Scientist: The target is a phosphopantetheine-binding protein from Paenibacillus, and the binder is a 65-residue minibinder.

Target sequence: MLQTINETVLLILKRNLELDEGDSLELDDDLLLLGINSINFIRIVVDFETEFGFEFGEEELDYNLFRTAGKLIEYIENKLEGVA

Starting binder: MSERQRKYLIAADVMEELYESGELPPEFLYGTEEGMKLLIEILKAVAKVDKSDVPEVVKEIVKNN

Modelled complex:
């Protein structure tokens, strides 16, 4: 229990969006404006699945559902509650 | 890493190659409804084929759109 879900999500996003770890990324920042696209979204999904141990649903592979880090965190939290 | 995840990463690499060569339309990358539907189509399709077939499947889907 070394990092929170929030900290992990932000780290993965910064890494894939080529932001420095010291850069600010707020939960309500628009990820599309920060450079999310169809290609890096695939990589982000794989990183989240690997780190958290679940798979995104096929109908949730739409980054318009996840315009902010907060939306991703909410989704991940719901998935982890279902895994128990 | 699951087999699906490996196929997803291969698909991302192929899409990047197509983008760099000018074969992937820019509207496909950024936020359009058509682009997102095509992304979902690509990911569903690559999940169903062997890893070695993933590049061909991605290229055919992009070519046909």
């Amino acid at each position: 229990m070394l990092q929170t879900i929030n900290e992990t999500v932000l780290l993965i996003l910064k890494r894939n969006l080529e932001l420095d770890e010291g850069d600010s990324l707020e939960l309500d920042d628009d990820l599309l404006l920060l450079g999310i696209n169809s290609i890096n979204f695939i990589r982000i999904v794989v990183d989240f699945e690997t780190e958290f141990g679940f798979e995104f649903g096929e109908e949730e592979l739409d980054y318009n559902l996840f315009r902010t880090a907060g939306k991703l965190i909410e989704y991940i939290e719901n998935k982890l509650e279902g895994v128990a | 890493m699951s087999e699906r995840q490996r196929k997803y990463l291969i698909a991302a690499d192929v899409m990047e190659e197509l983008y760099e060569s000018g074969e992937l339309p820019p509207e496909f990358l950024y936020g359009t409804e058509e682009g997102m539907k095509l992304l979902i189509e690509i990911l569903k399709a690559v999940a169903k084929v062997d890893k070695s077939d993933v590049p061909e499947v991605v290229k055919e889907i992009v070519k046909n759109n």

Where is the site?

Colleague: It covers the target's mostly helical stretch from N37 to T50 and the loops and short helical segments from E55 to N64, mixing hydrophobic and charged side chains. The binder meets it with two helices and the loop between them. All structures here are computed, so every binding outcome is a prediction rather than a measurement.

Scientist: What happens with Y19M+F28L+Y30E+L43K in the starting binder?

Colleague: It comes out behind in the prediction. Binder M19 and L28 add packing on target I39 and S38 respectively, but E30 gives up target N37, and K43 keeps target L61 while losing I42. A charge may fit poorly between those hydrophobic residues, though the substitutions can't be judged separately.

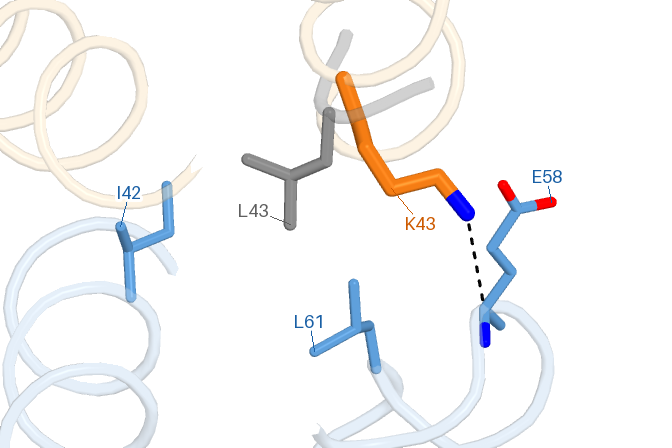
L43K near target I42, E58 and L61, with the old side chain gray, the new one orange and target residues blue. Throughout, dashed lines are the polar contacts of just the one model drawn; the text goes by what most predictions agree on, which may be fewer bonds.

Scientist: And M1S?

Colleague: This variant comes out ahead in the prediction and becomes the running best. At the binder's tip, methionine only grazes target V46, and serine grazes E55 instead. Such faint contacts don't explain the gain.

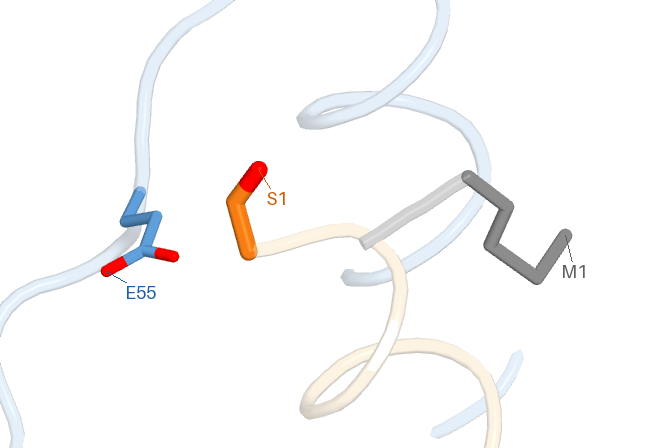
M1S near target E55, with the old binder laid onto the new pose.

Scientist: With S1 carried forward, how does Q5Y+M15R+L43F+K44T fare?

Colleague: Far behind in the prediction. No reliable bound arrangement emerges, so the new contacts are unknown. The replaced residues touch target V46 and E49 from helix 1's start, I39 and I42 further along, and I42, L61, E58 and E59 from helix 2. Any of these could matter.

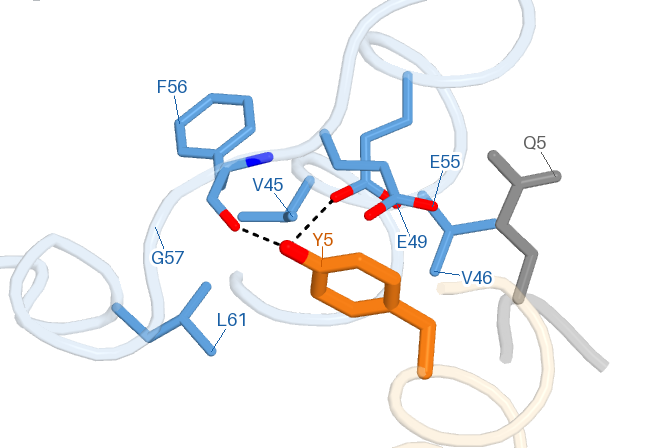
Q5Y with nearby target residues including V46, E49 and E55.

Scientist: What about L43H alone?

Colleague: The prediction puts it far behind the running best. The binder's leucine lies against both target I42 and L61. Histidine keeps only L61, and binder I40 loses its hold there too. I infer that a polar ring is a poor filler for this hydrophobic space.

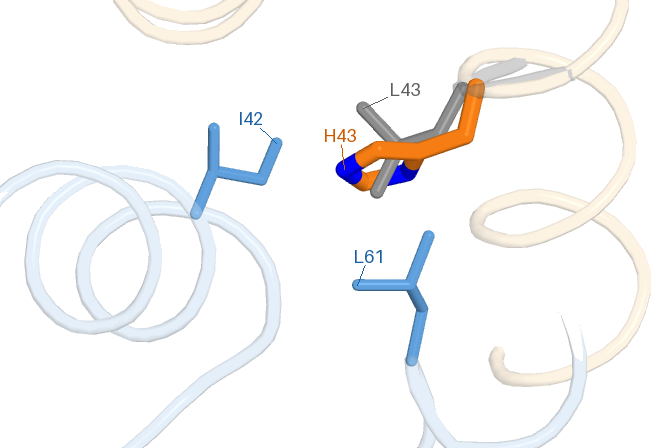
L43H beside target I42 and L61.

Scientist: How does A12F do?

Colleague: It comes out far behind in the prediction. Alanine in the binder's first helix nestles against target I42 and R43, whereas phenylalanine meets I39 and I42. Helix 2 gains some packing, but binder L9 and D13 lose target R43, and Q5 loses its hydrogen bond to target E49. The ring probably wedges helix 1 out of position.

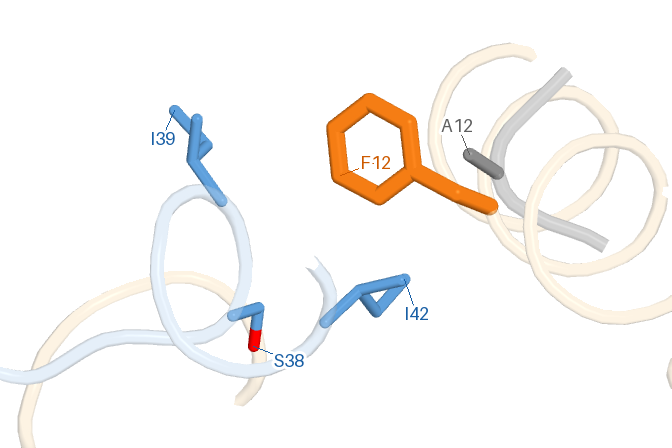
A12F near target S38, I39 and I42, with the old binder laid onto the new pose.

Scientist: What comes of S1M+E23K+Y30F+K59E?

Colleague: That variant falls behind in the prediction. Binder positions 23 and 59 make no lasting target contact either way. F30 lacks the tyrosine's backbone hydrogen bond to target Y63, and binder I40 slips off target L61. Restoring methionine also undoes the earlier favorable substitution, which may contribute.

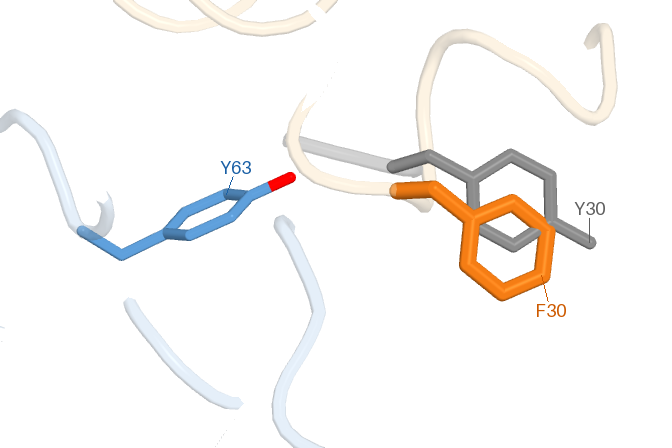
Y30F beside target Y63.

Scientist: And M36Q?

Colleague: It comes out about level in the prediction, so the running best keeps methionine. Both side chains, on binder helix 2, rest against target D62 and Y63, although binder G31 loses a backbone hydrogen bond to target N64. A neutral side chain of similar length seems able to cover this partly polar surface.

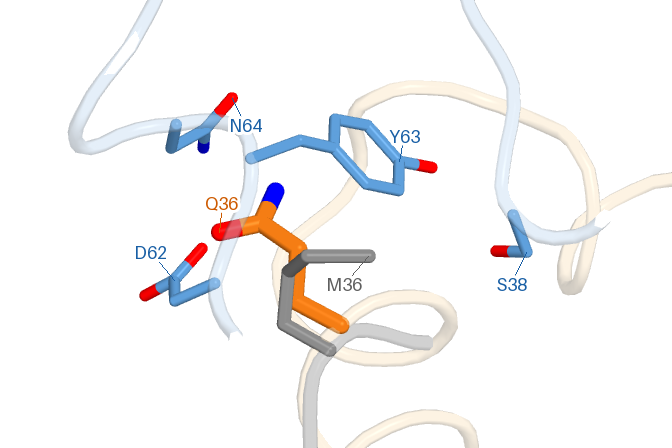
M36Q with target S38, D62, Y63 and N64.

Scientist: Suppose it is S1P+Q5R+M36Q+I40L?

Colleague: Then it comes out behind in the prediction. Binder R5 still packs on target V46 but hydrogen-bonds to T50 instead of E49. Binder Q36 bonds to the backbone of target L61 and leaves Y63, L40 only brushes L61, and P1 makes no stable contact. Looser helix 2 packing could be responsible, but nothing isolates it.

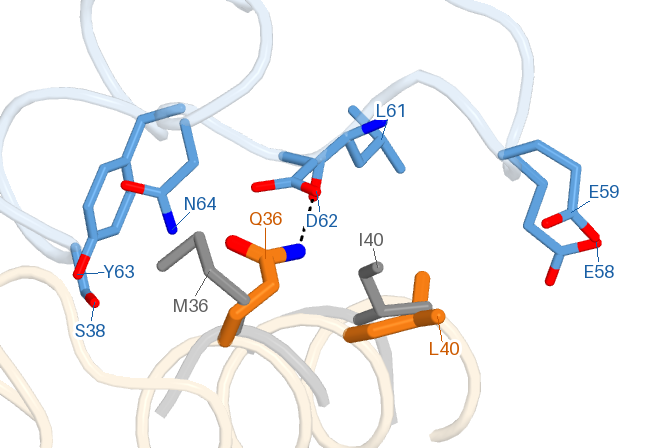
M36Q and I40L with target residues including E58, L61, D62 and Y63.

Scientist: What does R4I do?

Colleague: It drops behind in the prediction. Arginine near the start of binder helix 1 forms salt bridges with target E49 and E55 and a hydrogen bond to the F56 backbone. Isoleucine merely skims E55. This acidic corner appears to reward a long, positive hydrogen-bond donor.

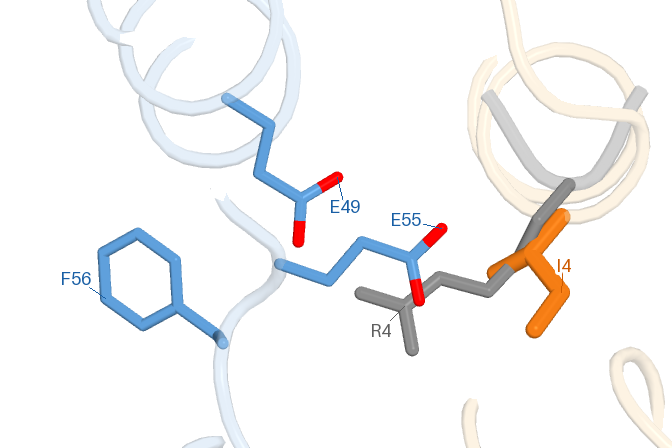
R4I near target E49, E55 and F56.

Scientist: How about R4W+Y19G+L29R+L43A?

Colleague: Far behind in the prediction, with no dependable placement of the binder. The variant removes the arginine facing target E49 and E55, the loop leucine on target I39, and the helix 2 leucine on target I42 and L61. Glycine may also loosen helix 1. The blame can't be apportioned.

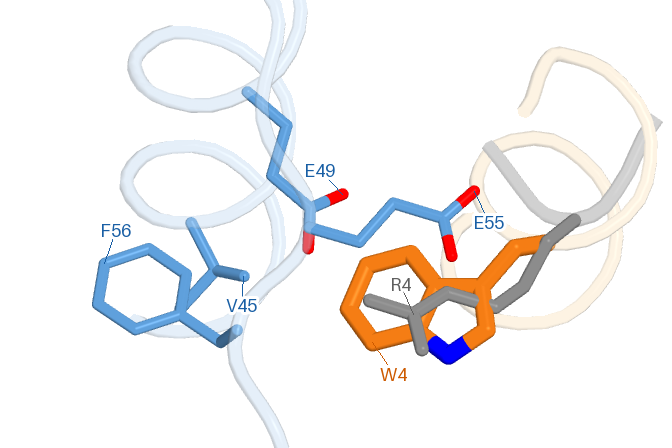
R4W with target V45, E49, E55 and F56.

Scientist: Where does A12S+D13E+L29N+L39F land?

Colleague: It comes out far behind in the prediction. The binder shifts: its S12 scarcely reaches target I42, E13 lacks the aspartate's salt bridge to target R43, and N29 loses target S38, I39 and Y63. Binder F39 trades target Y63 for F41, while binder Y8 and L9 leave target V46. The new packing apparently can't offset so much disruption.

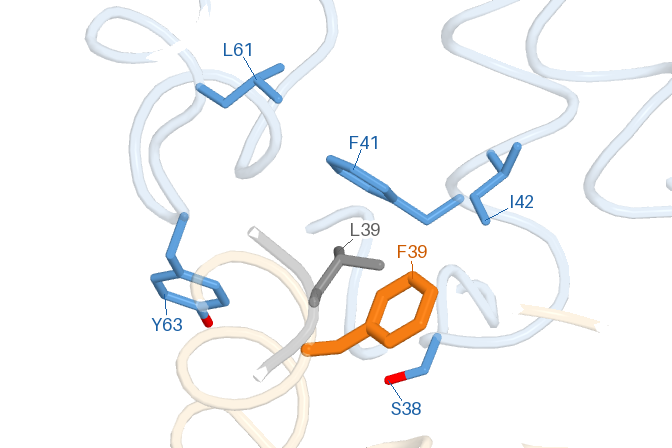
L39F among target S38, F41, I42, L61 and Y63.

Scientist: And R4Q+Y8F+I40Q+L43D?

Colleague: The prediction places it far behind. Binder F8 adds packing on target L61, and Q40 swaps its L61 packing for a hydrogen bond to the target E58 backbone. But binder Q4 loses the arginine's contacts, and D43 leaves target I42 and brings a negative charge near E58. These last substitutions are plausible culprits, given the earlier single substitutions at those positions.

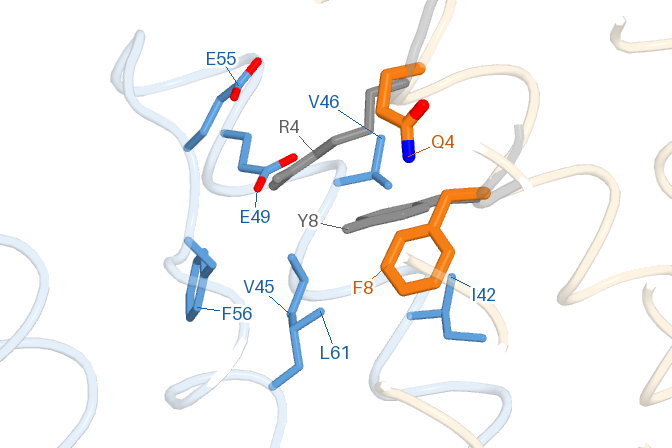
Y8F and R4Q with target residues including I42, V46, E49, E55 and L61.

Scientist: What happens with Y8L?

Colleague: It comes out behind in the prediction. Leucine on binder helix 1 touches target I42 and V46 just as tyrosine does, but binder I40 loses target L61. The larger ring may fill the space better and support helix 2, though the contacts only hint at that.

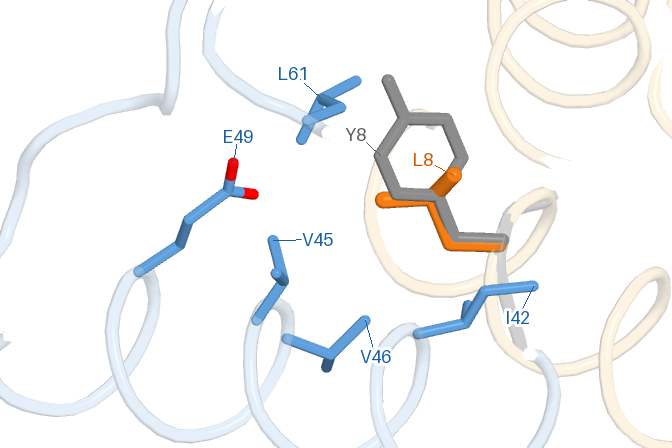
Y8L with target I42, V45, V46, E49 and L61.

Scientist: What about Q5R+F28K+G35N+I40Q?

Colleague: It comes out ahead in the prediction, and all its substitutions enter the running best. Binder R5 lies along target V46, E49 and T50, hydrogen-bonding to T50 rather than E49. Binder Q40 keeps the isoleucine's packing on target L61 and adds hydrogen bonds to the E59 and L61 backbone. Binder Y8 and L39 gain target V45 and F41 respectively, while L9 loses target R43. Binder K28 drops a backbone bond to target S38, and N35 has no persistent contact. Q5R and I40Q look useful, but each also appears in a losing variant, so neither earns sole credit.

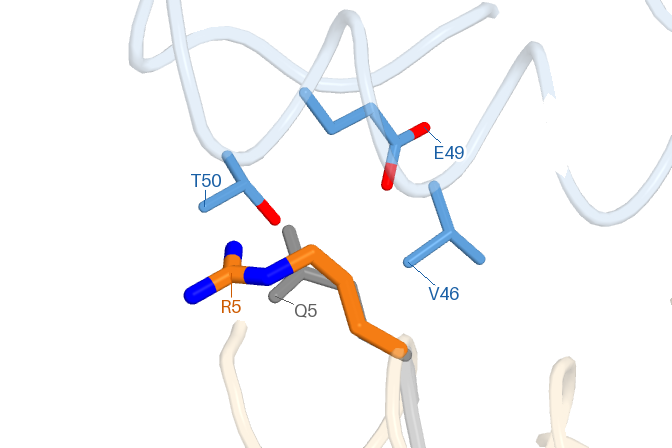
Q5R beside target V46, E49 and T50.

Scientist: On that background, how does M36K fare?

Colleague: Behind in the prediction. The binder's lysine gains a salt bridge with target D62 but gives up methionine's packing on Y63, and binder R5 and Y8 lose some packing too. Since glutamine alone keeps Y63 and comes out level, covering that ring may matter more than pairing with the acid.

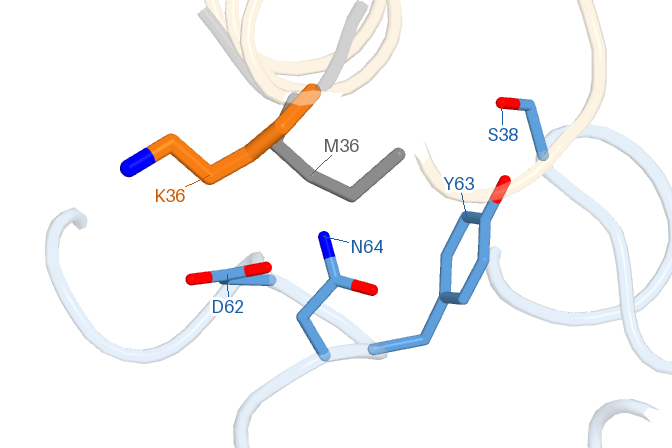
M36K with target S38, D62, Y63 and N64.

Scientist: And R4K+L9V+E16V+Y30W?

Colleague: This one also comes out behind in the prediction. Binder K4 keeps the salt bridges to target E49 and E55 but not the F56 backbone bond. Binder V9 still touches target V46, V16 keeps target I39 without bridging to R43, and W30, like tyrosine, grazes target Y63. Binder A12 and Q40 each lose a contact as well. Small losses may be adding up.

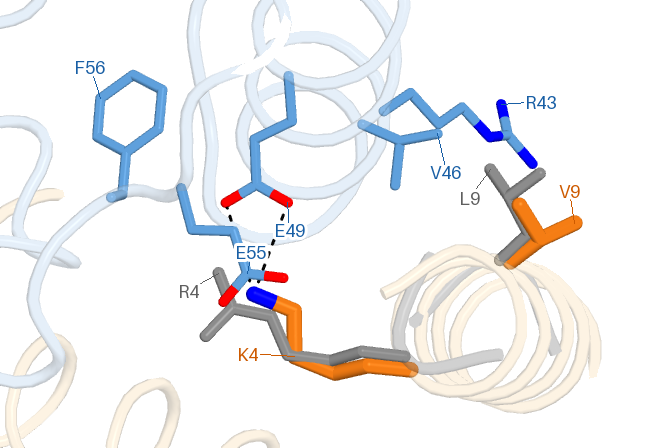
R4K and L9V with target R43, V46, E49, E55 and F56.

Scientist: What does E16K do?

Colleague: It comes out roughly even in the prediction, and the running best keeps glutamate. The salt bridge from binder helix 1 to target R43 disappears, yet lysine still packs on target I39. That bridge seems dispensable, perhaps because binder D13 also pairs with R43.

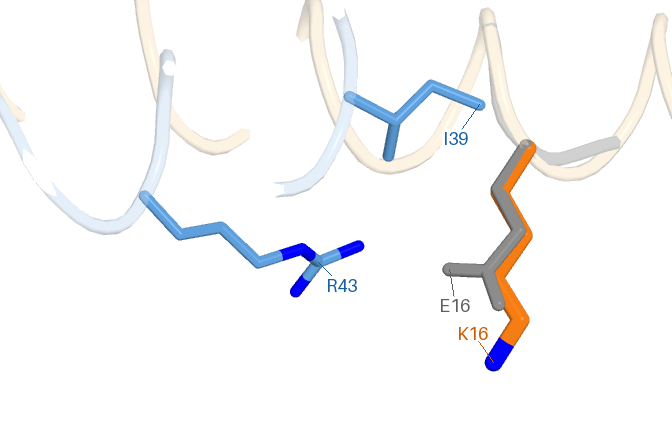
E16K beside target I39 and R43.

Scientist: How about Q40T?

Colleague: In the prediction it comes out behind. The binder's threonine hardly reaches target E58 and L61, losing glutamine's packing and its bonds to the target backbone. Some helix 1 packing goes too. Being polar apparently isn't enough here without glutamine's reach.

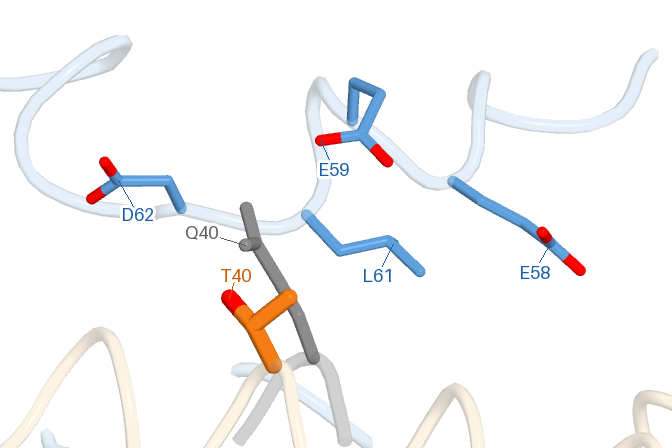
Q40T with target E58, E59, L61 and D62.

Scientist: And S1T+R4S+L29D+L43I?

Colleague: It finishes far behind in the prediction. Binder T1 preserves the backbone hydrogen bond that serine now makes to target E55, but S4 loses the acidic corner, and D29 loses target S38, I39 and Y63. Binder I43 keeps target L61 without I42. Several anchors weaken together, so their shares are unclear.

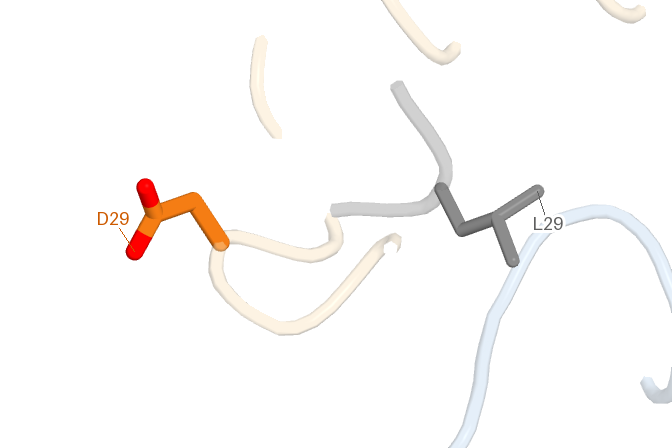
L29D, with the old binder laid onto the new pose and no target residue close enough to be drawn.

Scientist: Which design is best overall?

Colleague: The one carrying M1S+Q5R+F28K+G35N+I40Q. It comes out far ahead of the start in the prediction, with a confidently modelled interface.

Final binder: SSERRRKYLIAADVMEELYESGELPPEKLYGTEENMKLLQEILKAVAKVDKSDVPEVVKEIVKNN

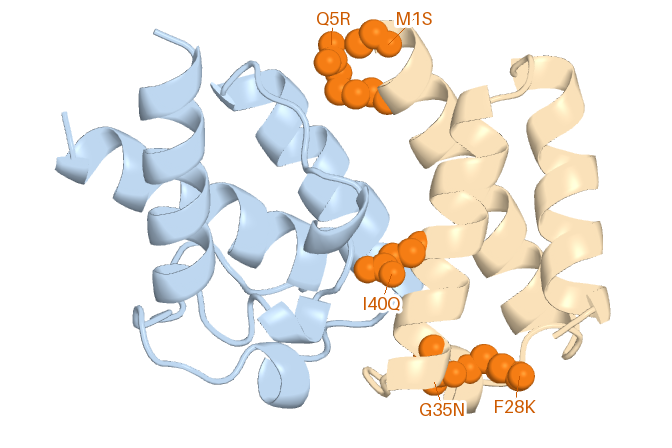
The final complex, with the target pale blue, the binder pale orange and side chains that differ from the start as orange spheres.

Scientist: So what does this target want from a binder?

Colleague: The predictions favor close hydrophobic packing around target I42, V46 and L61, with polar anchors at the edges. On the binder, that means leucine at 43, a small side chain such as alanine at 12, and tyrosine over leucine at 8. They favor arginine at binder position 4, facing target E49 and E55, and glutamine over threonine at 40, reaching the backbone around target L61. Serine beats methionine at the binder's tip, for unclear reasons.

Binder R5 along target V46 to T50, D13 at target R43, L29 at target S38 and I39, and L39 at target I42 also belong to the favored interface, though they change only in combinations. Binder position 36 accepts methionine or glutamine against target Y63, and 16 tolerates either charge.

The predictions argue against bulk at binder position 12, polar or charged side chains at 43, losing the arginine at 4, and trading packing on target Y63 for a salt bridge.